The starting design was a 122-residue nanobody (VHH) set against a mostly helical face of an HPt domain-containing protein from Colwelliaceae.

Target sequence: MALTQHHHIDLTLINGYLEALDIVVIQQMLDLYIQQSELNLTAINSAVVNADQKTWQEQCHKMKGSAASAGLSQVHQKLILLEKSTEDSEIKAQHLHELRLLNQQAVAAFQQWLKEQ

Starting nanobody: QVQLQESGGGLVQPGGSLRLSCAASGFDISLTRNSWVRQAPGEGREWVSSIRGRKDKTYYDDSVKGRFTIARDNVKNTLYLLMDSLKSDDTAVYYCTTPIFNFDQFGLIEVWGQGTQVTVSS

All effects on binding described here came from predicted structures, not from experiments. Numbering is sequential along each chain and follows no antibody scheme.

CDR1 and CDR2 met the target from Glu19 to Val25, around a short loop between helices, through Leu31, Arg33, Arg52 and Arg54. CDR3 placed Pro99 against target Ala20 and spread Phe101, Phe103, Phe106 and Leu108 over a largely hydrophobic surface that included target Tyr17, Leu21, Met29 and Leu32. Each round modified the best design so far, called the working design.

## Round 1: Thr32 and Pro99

The pair p.Thr32Tyr + p.Pro99Asp was predicted to weaken binding. In CDR1, Tyr32 reached target Leu21 and Val25, but in CDR3, Asp99 largely lost proline's contact with target Ala20. A carboxylate may have suited that nonpolar spot poorly, though neither change was tested alone.

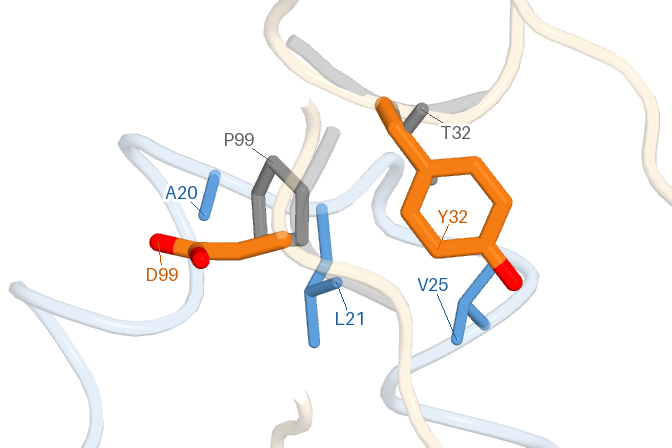
The changes p.Thr32Tyr + p.Pro99Asp, with old side chains gray, new ones orange, and target Ala20, Leu21 and Val25 blue. The close-ups each come from a single predicted structure, whose polar contacts are dashed; only those that persist from model to model count as bonds in the text.

## Round 2: Thr32 and Arg33

With p.Thr32Asp + p.Arg33Leu, the design came out far behind in the prediction. It could not be placed reliably, so its contacts were unknown. Removing the salt-bridge partner of target Glu19 while adding a negative charge may have made CDR1 a poor match for this acidic stretch.

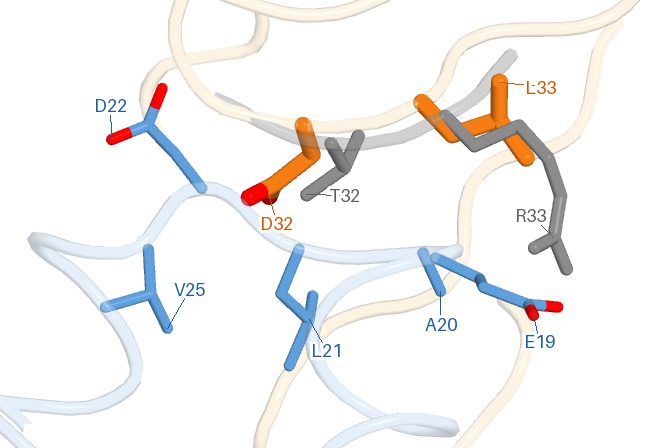
The changes p.Thr32Asp + p.Arg33Leu with target Glu19, Ala20, Leu21, Asp22 and Val25.

## Round 3: Arg52 and Phe103

Combining p.Arg52Tyr + p.Phe103His left predicted binding about level, and the pair was not kept. In CDR2, Tyr52 still lay against target Glu19 but lacked arginine's hydrogen bond to its backbone. In CDR3, His103 kept target Leu32 and released Gln28 and Met29. Binder Arg33 traded its Glu19 salt bridge for a bond to the backbone, suggesting that the bridge was dispensable.

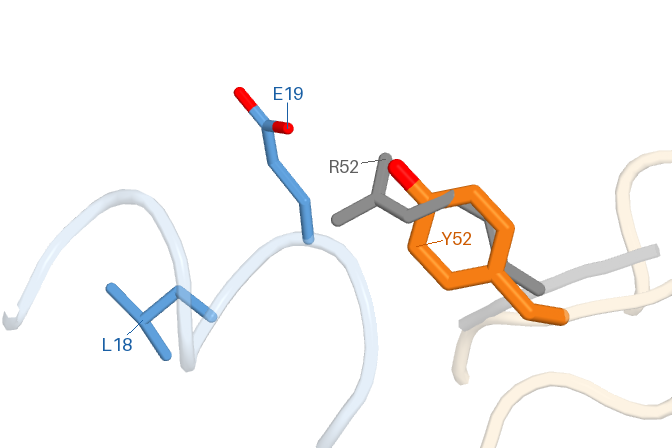
The change p.Arg52Tyr beside target Leu18 and Glu19.

## Round 4: Leu31

The single change p.Leu31Gly underperformed badly in silico. The backbone hydrogen bond to target Asp22 survived, but leucine's packing against Asp22 and Val25 vanished, as did the salt bridge from binder Arg33. The side chain probably both covered that surface and steadied CDR1, which glycine would make more flexible.

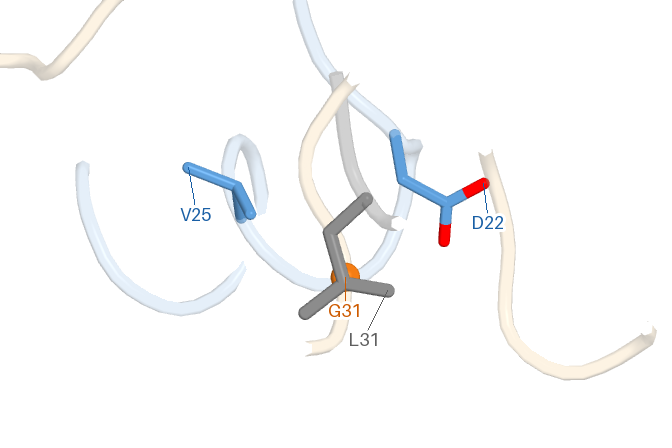
The change p.Leu31Gly with target Asp22 and Val25.

## Round 5: Leu31 and Phe106

Together, p.Leu31Ile + p.Phe106His were predicted to weaken binding greatly. Ile31 preserved leucine's contacts and added target Val24. Phe106 had nestled among target Met29, Leu32, Tyr33, Ser66, Ser69 and Ala70, whereas the more polar histidine left that pocket for Gly65. The vacated pocket seemed the likelier cause.

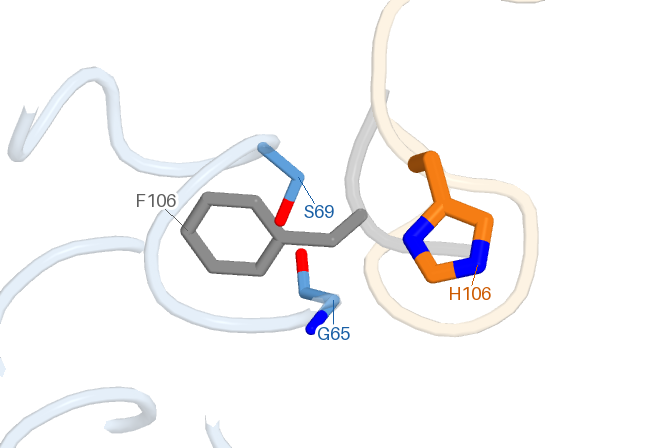
The change p.Phe106His near target Gly65 and Ser69, with the old binder overlaid on the new pose.

## Round 6: Arg33

On its own, p.Arg33Ile came out behind in the prediction. Isoleucine retained the backbone hydrogen bond and packing with target Ala20 but could not pair with Glu19. Since round 3 had tolerated losing that bridge, arginine's value may have lain more generally in its charge near an acidic surface.

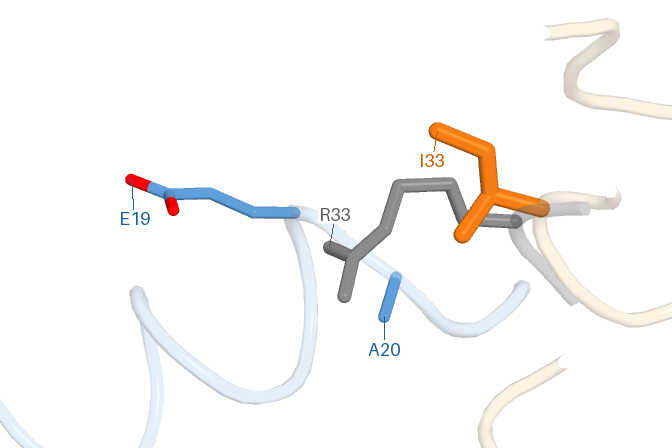
The change p.Arg33Ile next to target Glu19 and Ala20.

## Round 7: Arg54 and Lys55

The CDR2 pair p.Arg54Gly + p.Lys55Leu underperformed the working design in silico. Gly54 gave up the salt bridge to target Asp22, and binder Arg52 lost its hydrogen bond to target Glu19. Position 55 made no lasting contact either way, pointing tentatively to Arg54, although both changes removed positive charge.

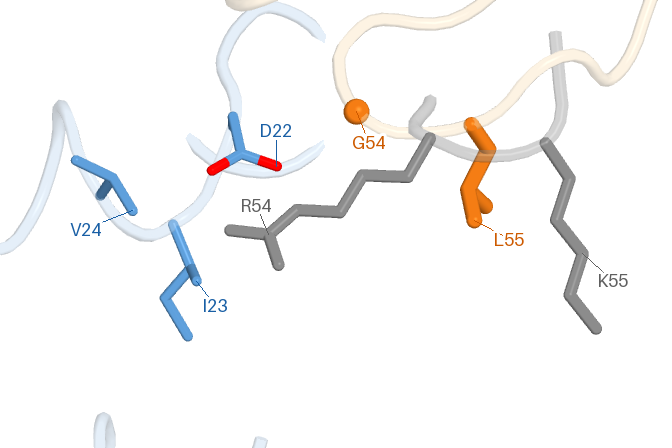
The changes p.Arg54Gly + p.Lys55Leu with target Asp22, Ile23 and Val24.

## Round 8: Gly53 and Phe101

The pair p.Gly53Phe + p.Phe101Trp was predicted to strengthen binding and became the working design. Where glycine had offered no stable contact, Phe53 in CDR2 lay along the target from Glu19 to Asp22, and its neighbour Arg54 now also rested against Asp22. Trp101 kept target Tyr17, Leu21 and Met29 and extended to Ser69. Both larger side chains plausibly buried more surface, but their contributions could not be separated.

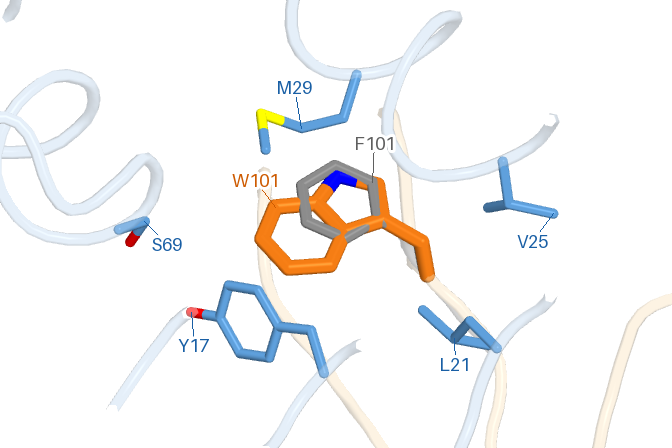
The change p.Phe101Trp among target Tyr17, Leu21, Val25, Met29 and Ser69.

## Round 9: Thr32

In the prediction, p.Thr32Val came out behind the new working design. Both threonine and valine touched target Leu21, so the contacts did not explain the result. As the two are similar in shape, the hydroxyl may have mattered to CDR1 conformation or solvation.

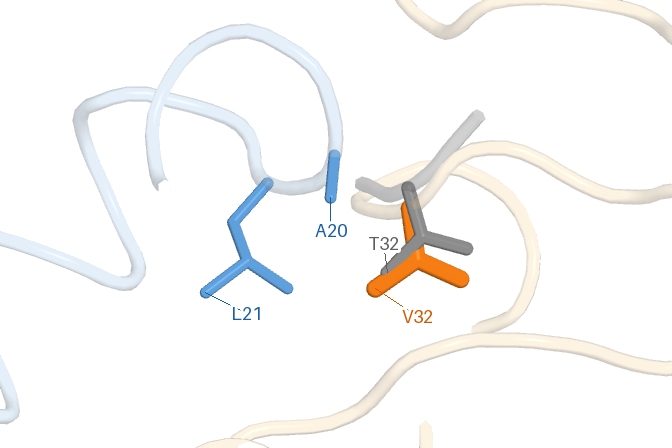
The change p.Thr32Val beside target Ala20 and Leu21.

## Round 10: Phe53 and Trp101

The variant p.Phe53Tyr + p.Trp101Tyr underperformed by a wide margin in silico. Tyr53 shifted from target Glu19 to Leu18, hydrogen bonding to its backbone, while Tyr101 fell short of target Ser69. Binder Phe106 also lost target Met29 and Tyr33, suggesting that the disturbance spread into its pocket.

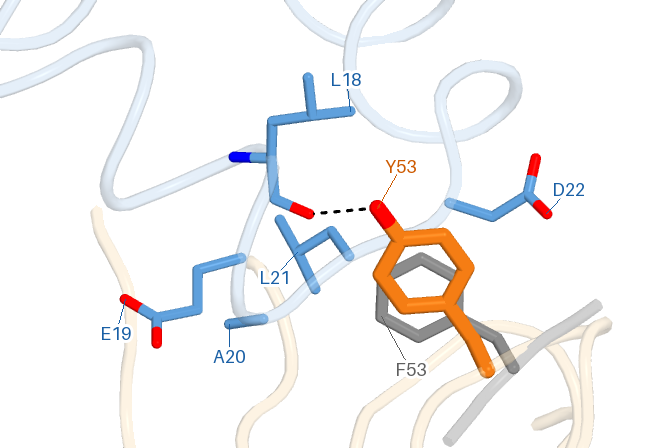
The change p.Phe53Tyr along target Leu18 to Asp22.

## Round 11: Thr32 and Thr58

Introducing p.Thr32Val + p.Thr58Ile was predicted to weaken binding. Val32 only grazed target Ala20 and Leu21, and position 58 in CDR2 had no consistent contact before or after. The result resembled that of valine alone, with no sign of rescue by isoleucine.

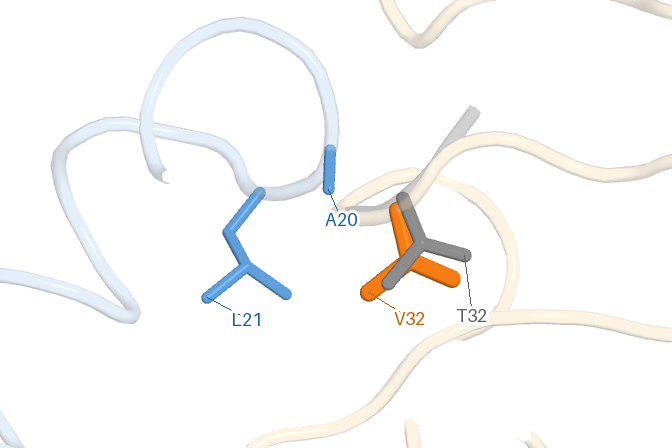
The change p.Thr32Val with target Ala20 and Leu21.

## Round 12: Arg33 and Phe103

With p.Arg33Thr + p.Phe103Met, the design fell far behind in the prediction. Thr33 kept the backbone bond to target Ala20 but lost the packing there and the bond to Glu19. Met103 held only target Leu32, and binder Thr32, Phe53 and Trp101 also shed contacts. Histidine at 103 had retreated similarly in round 3 without net cost, so Thr33 or the wider loosening may have mattered more.

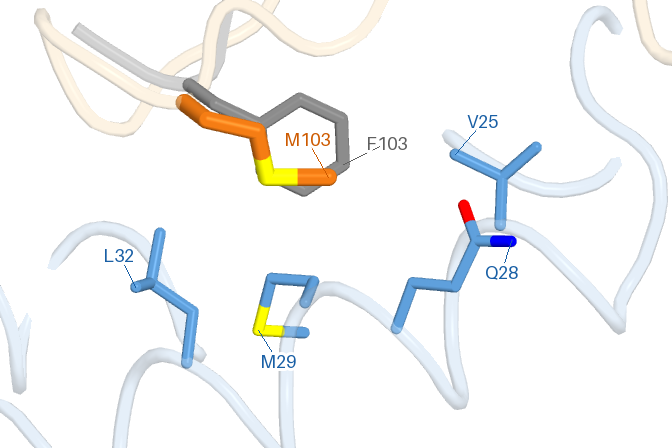
The change p.Phe103Met facing target Val25, Gln28, Met29 and Leu32.

## Round 13: Trp101 and Phe106

The CDR3 pair p.Trp101Tyr + p.Phe106Val was predicted to weaken binding sharply. Tyr101 gained a hydrogen bond to target Ser69 but lost Leu21. Val106 touched only Ser69 of the target pocket and lost its backbone hydrogen bond. Shrinking both side chains probably removed more packing than a new polar contact could repay.

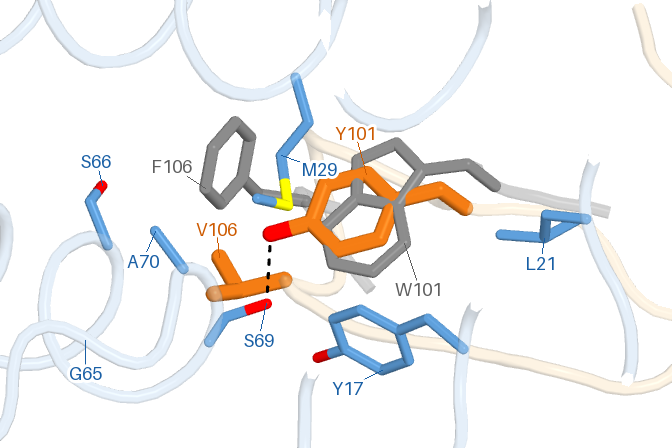
The changes p.Trp101Tyr + p.Phe106Val with target Tyr17, Leu21, Met29, Gly65, Ser66, Ser69 and Ala70.

## Round 14: Phe106

Tested alone, p.Phe106Tyr underperformed in silico. Tyrosine stayed in the pocket and added hydrogen bonds to the backbone of target Met29 and Tyr33, while losing Ala70. Burying the hydroxyl may have cost more in desolvation or crowding than those bonds returned.

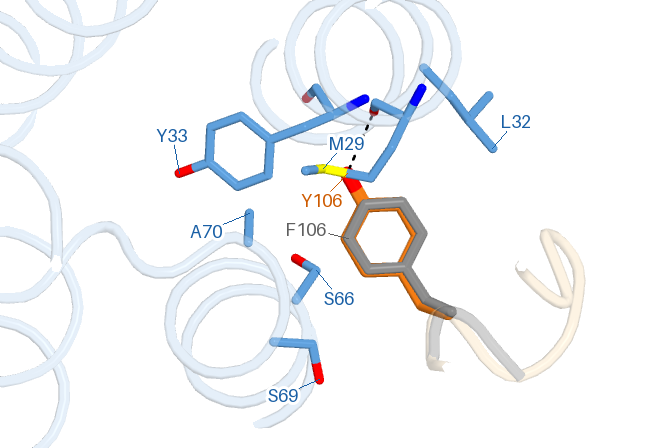
The change p.Phe106Tyr among target Met29, Leu32, Tyr33, Ser66, Ser69 and Ala70.

## Round 15: Thr32 and Trp101

The prediction put p.Thr32Val + p.Trp101Phe far behind the working design. Val32 still met target Leu21, but Phe101 retained only target Tyr17 and Met29, losing Leu21 and Ser69. The setback exceeded that of valine alone, which suggested that tryptophan's larger ring mattered.

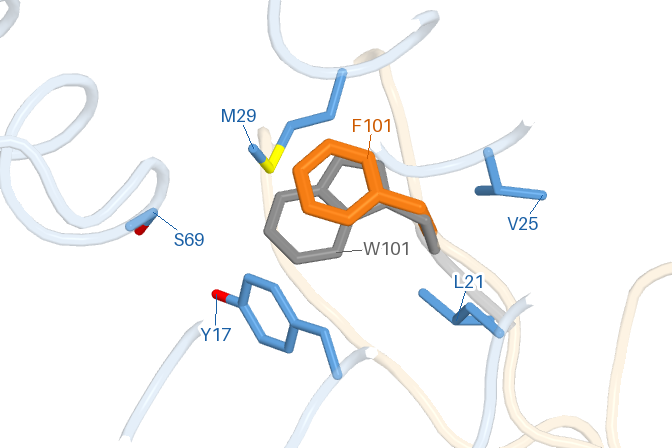
The change p.Trp101Phe with target Tyr17, Leu21, Val25, Met29 and Ser69.

## Round 16: Arg54 and Phe106

Together, p.Arg54Lys + p.Phe106Arg were predicted to weaken binding. Lys54 kept the charge but not the salt bridge to target Asp22, perhaps lacking arginine's reach and forked tip. Arg106 left the pocket for target Lys62 and Gly65, consistent with a charged group avoiding burial. Either loss could have contributed.

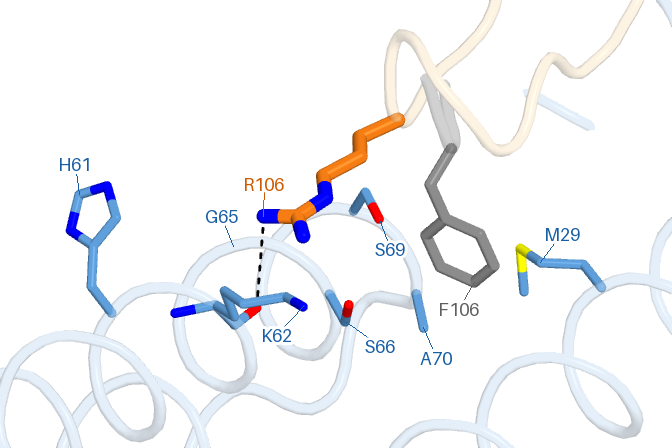
The change p.Phe106Arg near target Met29, His61, Lys62, Gly65, Ser66, Ser69 and Ala70.

## Round 17: Ile29 and Pro99

The variant p.Ile29Val + p.Pro99Lys outperformed the working design in silico, and both changes were carried forward. Position 29 in CDR1 stayed off the interface, Lys99 met target Ala20 as proline had, and binder Thr32 eased away from target Leu21. These contacts did not explain the gain. A positive charge near the acidic stretch was one possibility, in keeping with the Asp99 result in round 1.

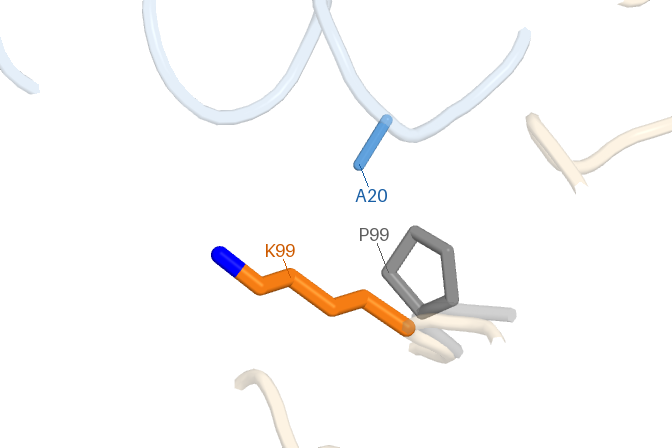
The change p.Pro99Lys beside target Ala20.

## Round 18: Phe103 and Leu108

In CDR3, p.Phe103Thr + p.Leu108Tyr came out behind in the prediction. Thr103 kept target Leu32 but lost Gln28 and Met29, while Tyr108 added target Ala20 to Tyr17 and Leu21. Given the tolerance of His103 in round 3, the cost may have come from losing a ring at 103 or from fitting tyrosine at 108.

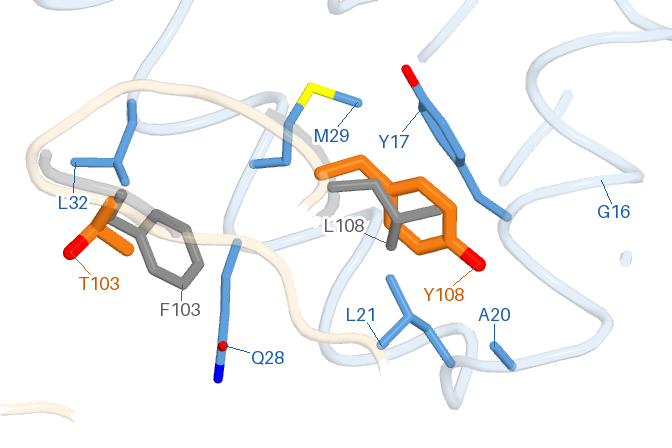
The changes p.Phe103Thr + p.Leu108Tyr with target Gly16, Tyr17, Ala20, Leu21, Gln28, Met29 and Leu32.

## Round 19: Gly107

The single change p.Gly107Glu was predicted to strengthen binding and was kept. Glycine had made no persistent contact, and glutamate only brushed target Ser69, so direct contact explained little. Replacing a flexible residue beside binder Phe106 may have steadied CDR3.

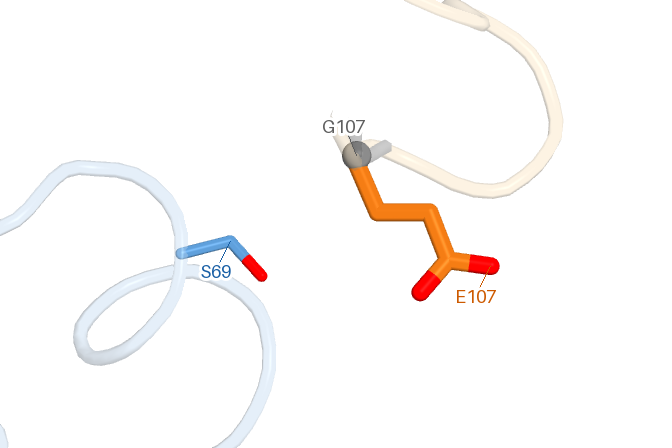
The change p.Gly107Glu near target Ser69.

## The final design

The best design carried p.Ile29Val + p.Gly53Phe + p.Pro99Lys + p.Phe101Trp + p.Gly107Glu. It came out far ahead of the start in the prediction, with a confidently modelled interface.

Final nanobody: QVQLQESGGGLVQPGGSLRLSCAASGFDVSLTRNSWVRQAPGEGREWVSSIRFRKDKTYYDDSVKGRFTIARDNVKNTLYLLMDSLKSDDTAVYYCTTKIWNFDQFELIEVWGQGTQVTVSS

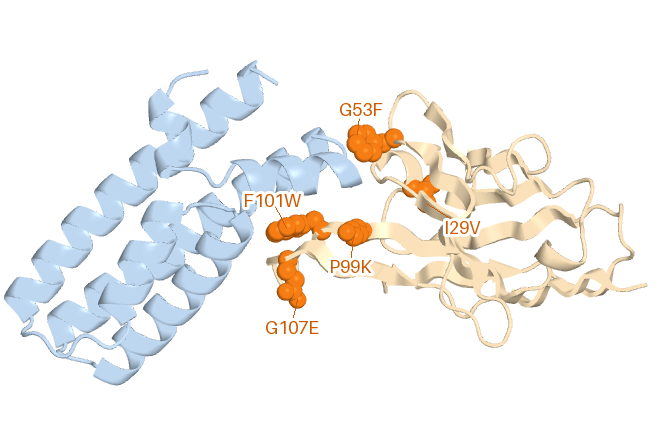
The whole final complex, with the target pale blue, the binder pale orange and side chains that differ from the start as orange spheres.

## What the target wants

On the hydrophobic face, the predictions favored large, mostly nonpolar CDR3 side chains: phenylalanine at 106 in the pocket lined by target Met29, Leu32 and Tyr33, and tryptophan at 101 spanning target Tyr17, Met29 and Ser69. Support for a ring at 103 and leucine at 108 was less direct.

Around target Glu19 to Val25, they favored an aliphatic side chain at binder position 31, threonine at 32 and arginine at 33, with CDR1 backbone bonds to target Ala20 and Asp22 intact. Binder Phe53 over the loop, Arg54 paired with target Asp22, and binder Val29 and Lys99 were supported only through paired changes. Glutamate at 107 was favored on its own, despite little contact.

The predictions disfavored glycine at 31 and replacement of Thr32 or Arg33, along with designs that had a smaller ring at 101, a small, polar or charged residue at 106, or no arginine at 54. Variants that gained hydrogen bonds while giving up hydrophobic packing repeatedly fell behind in silico.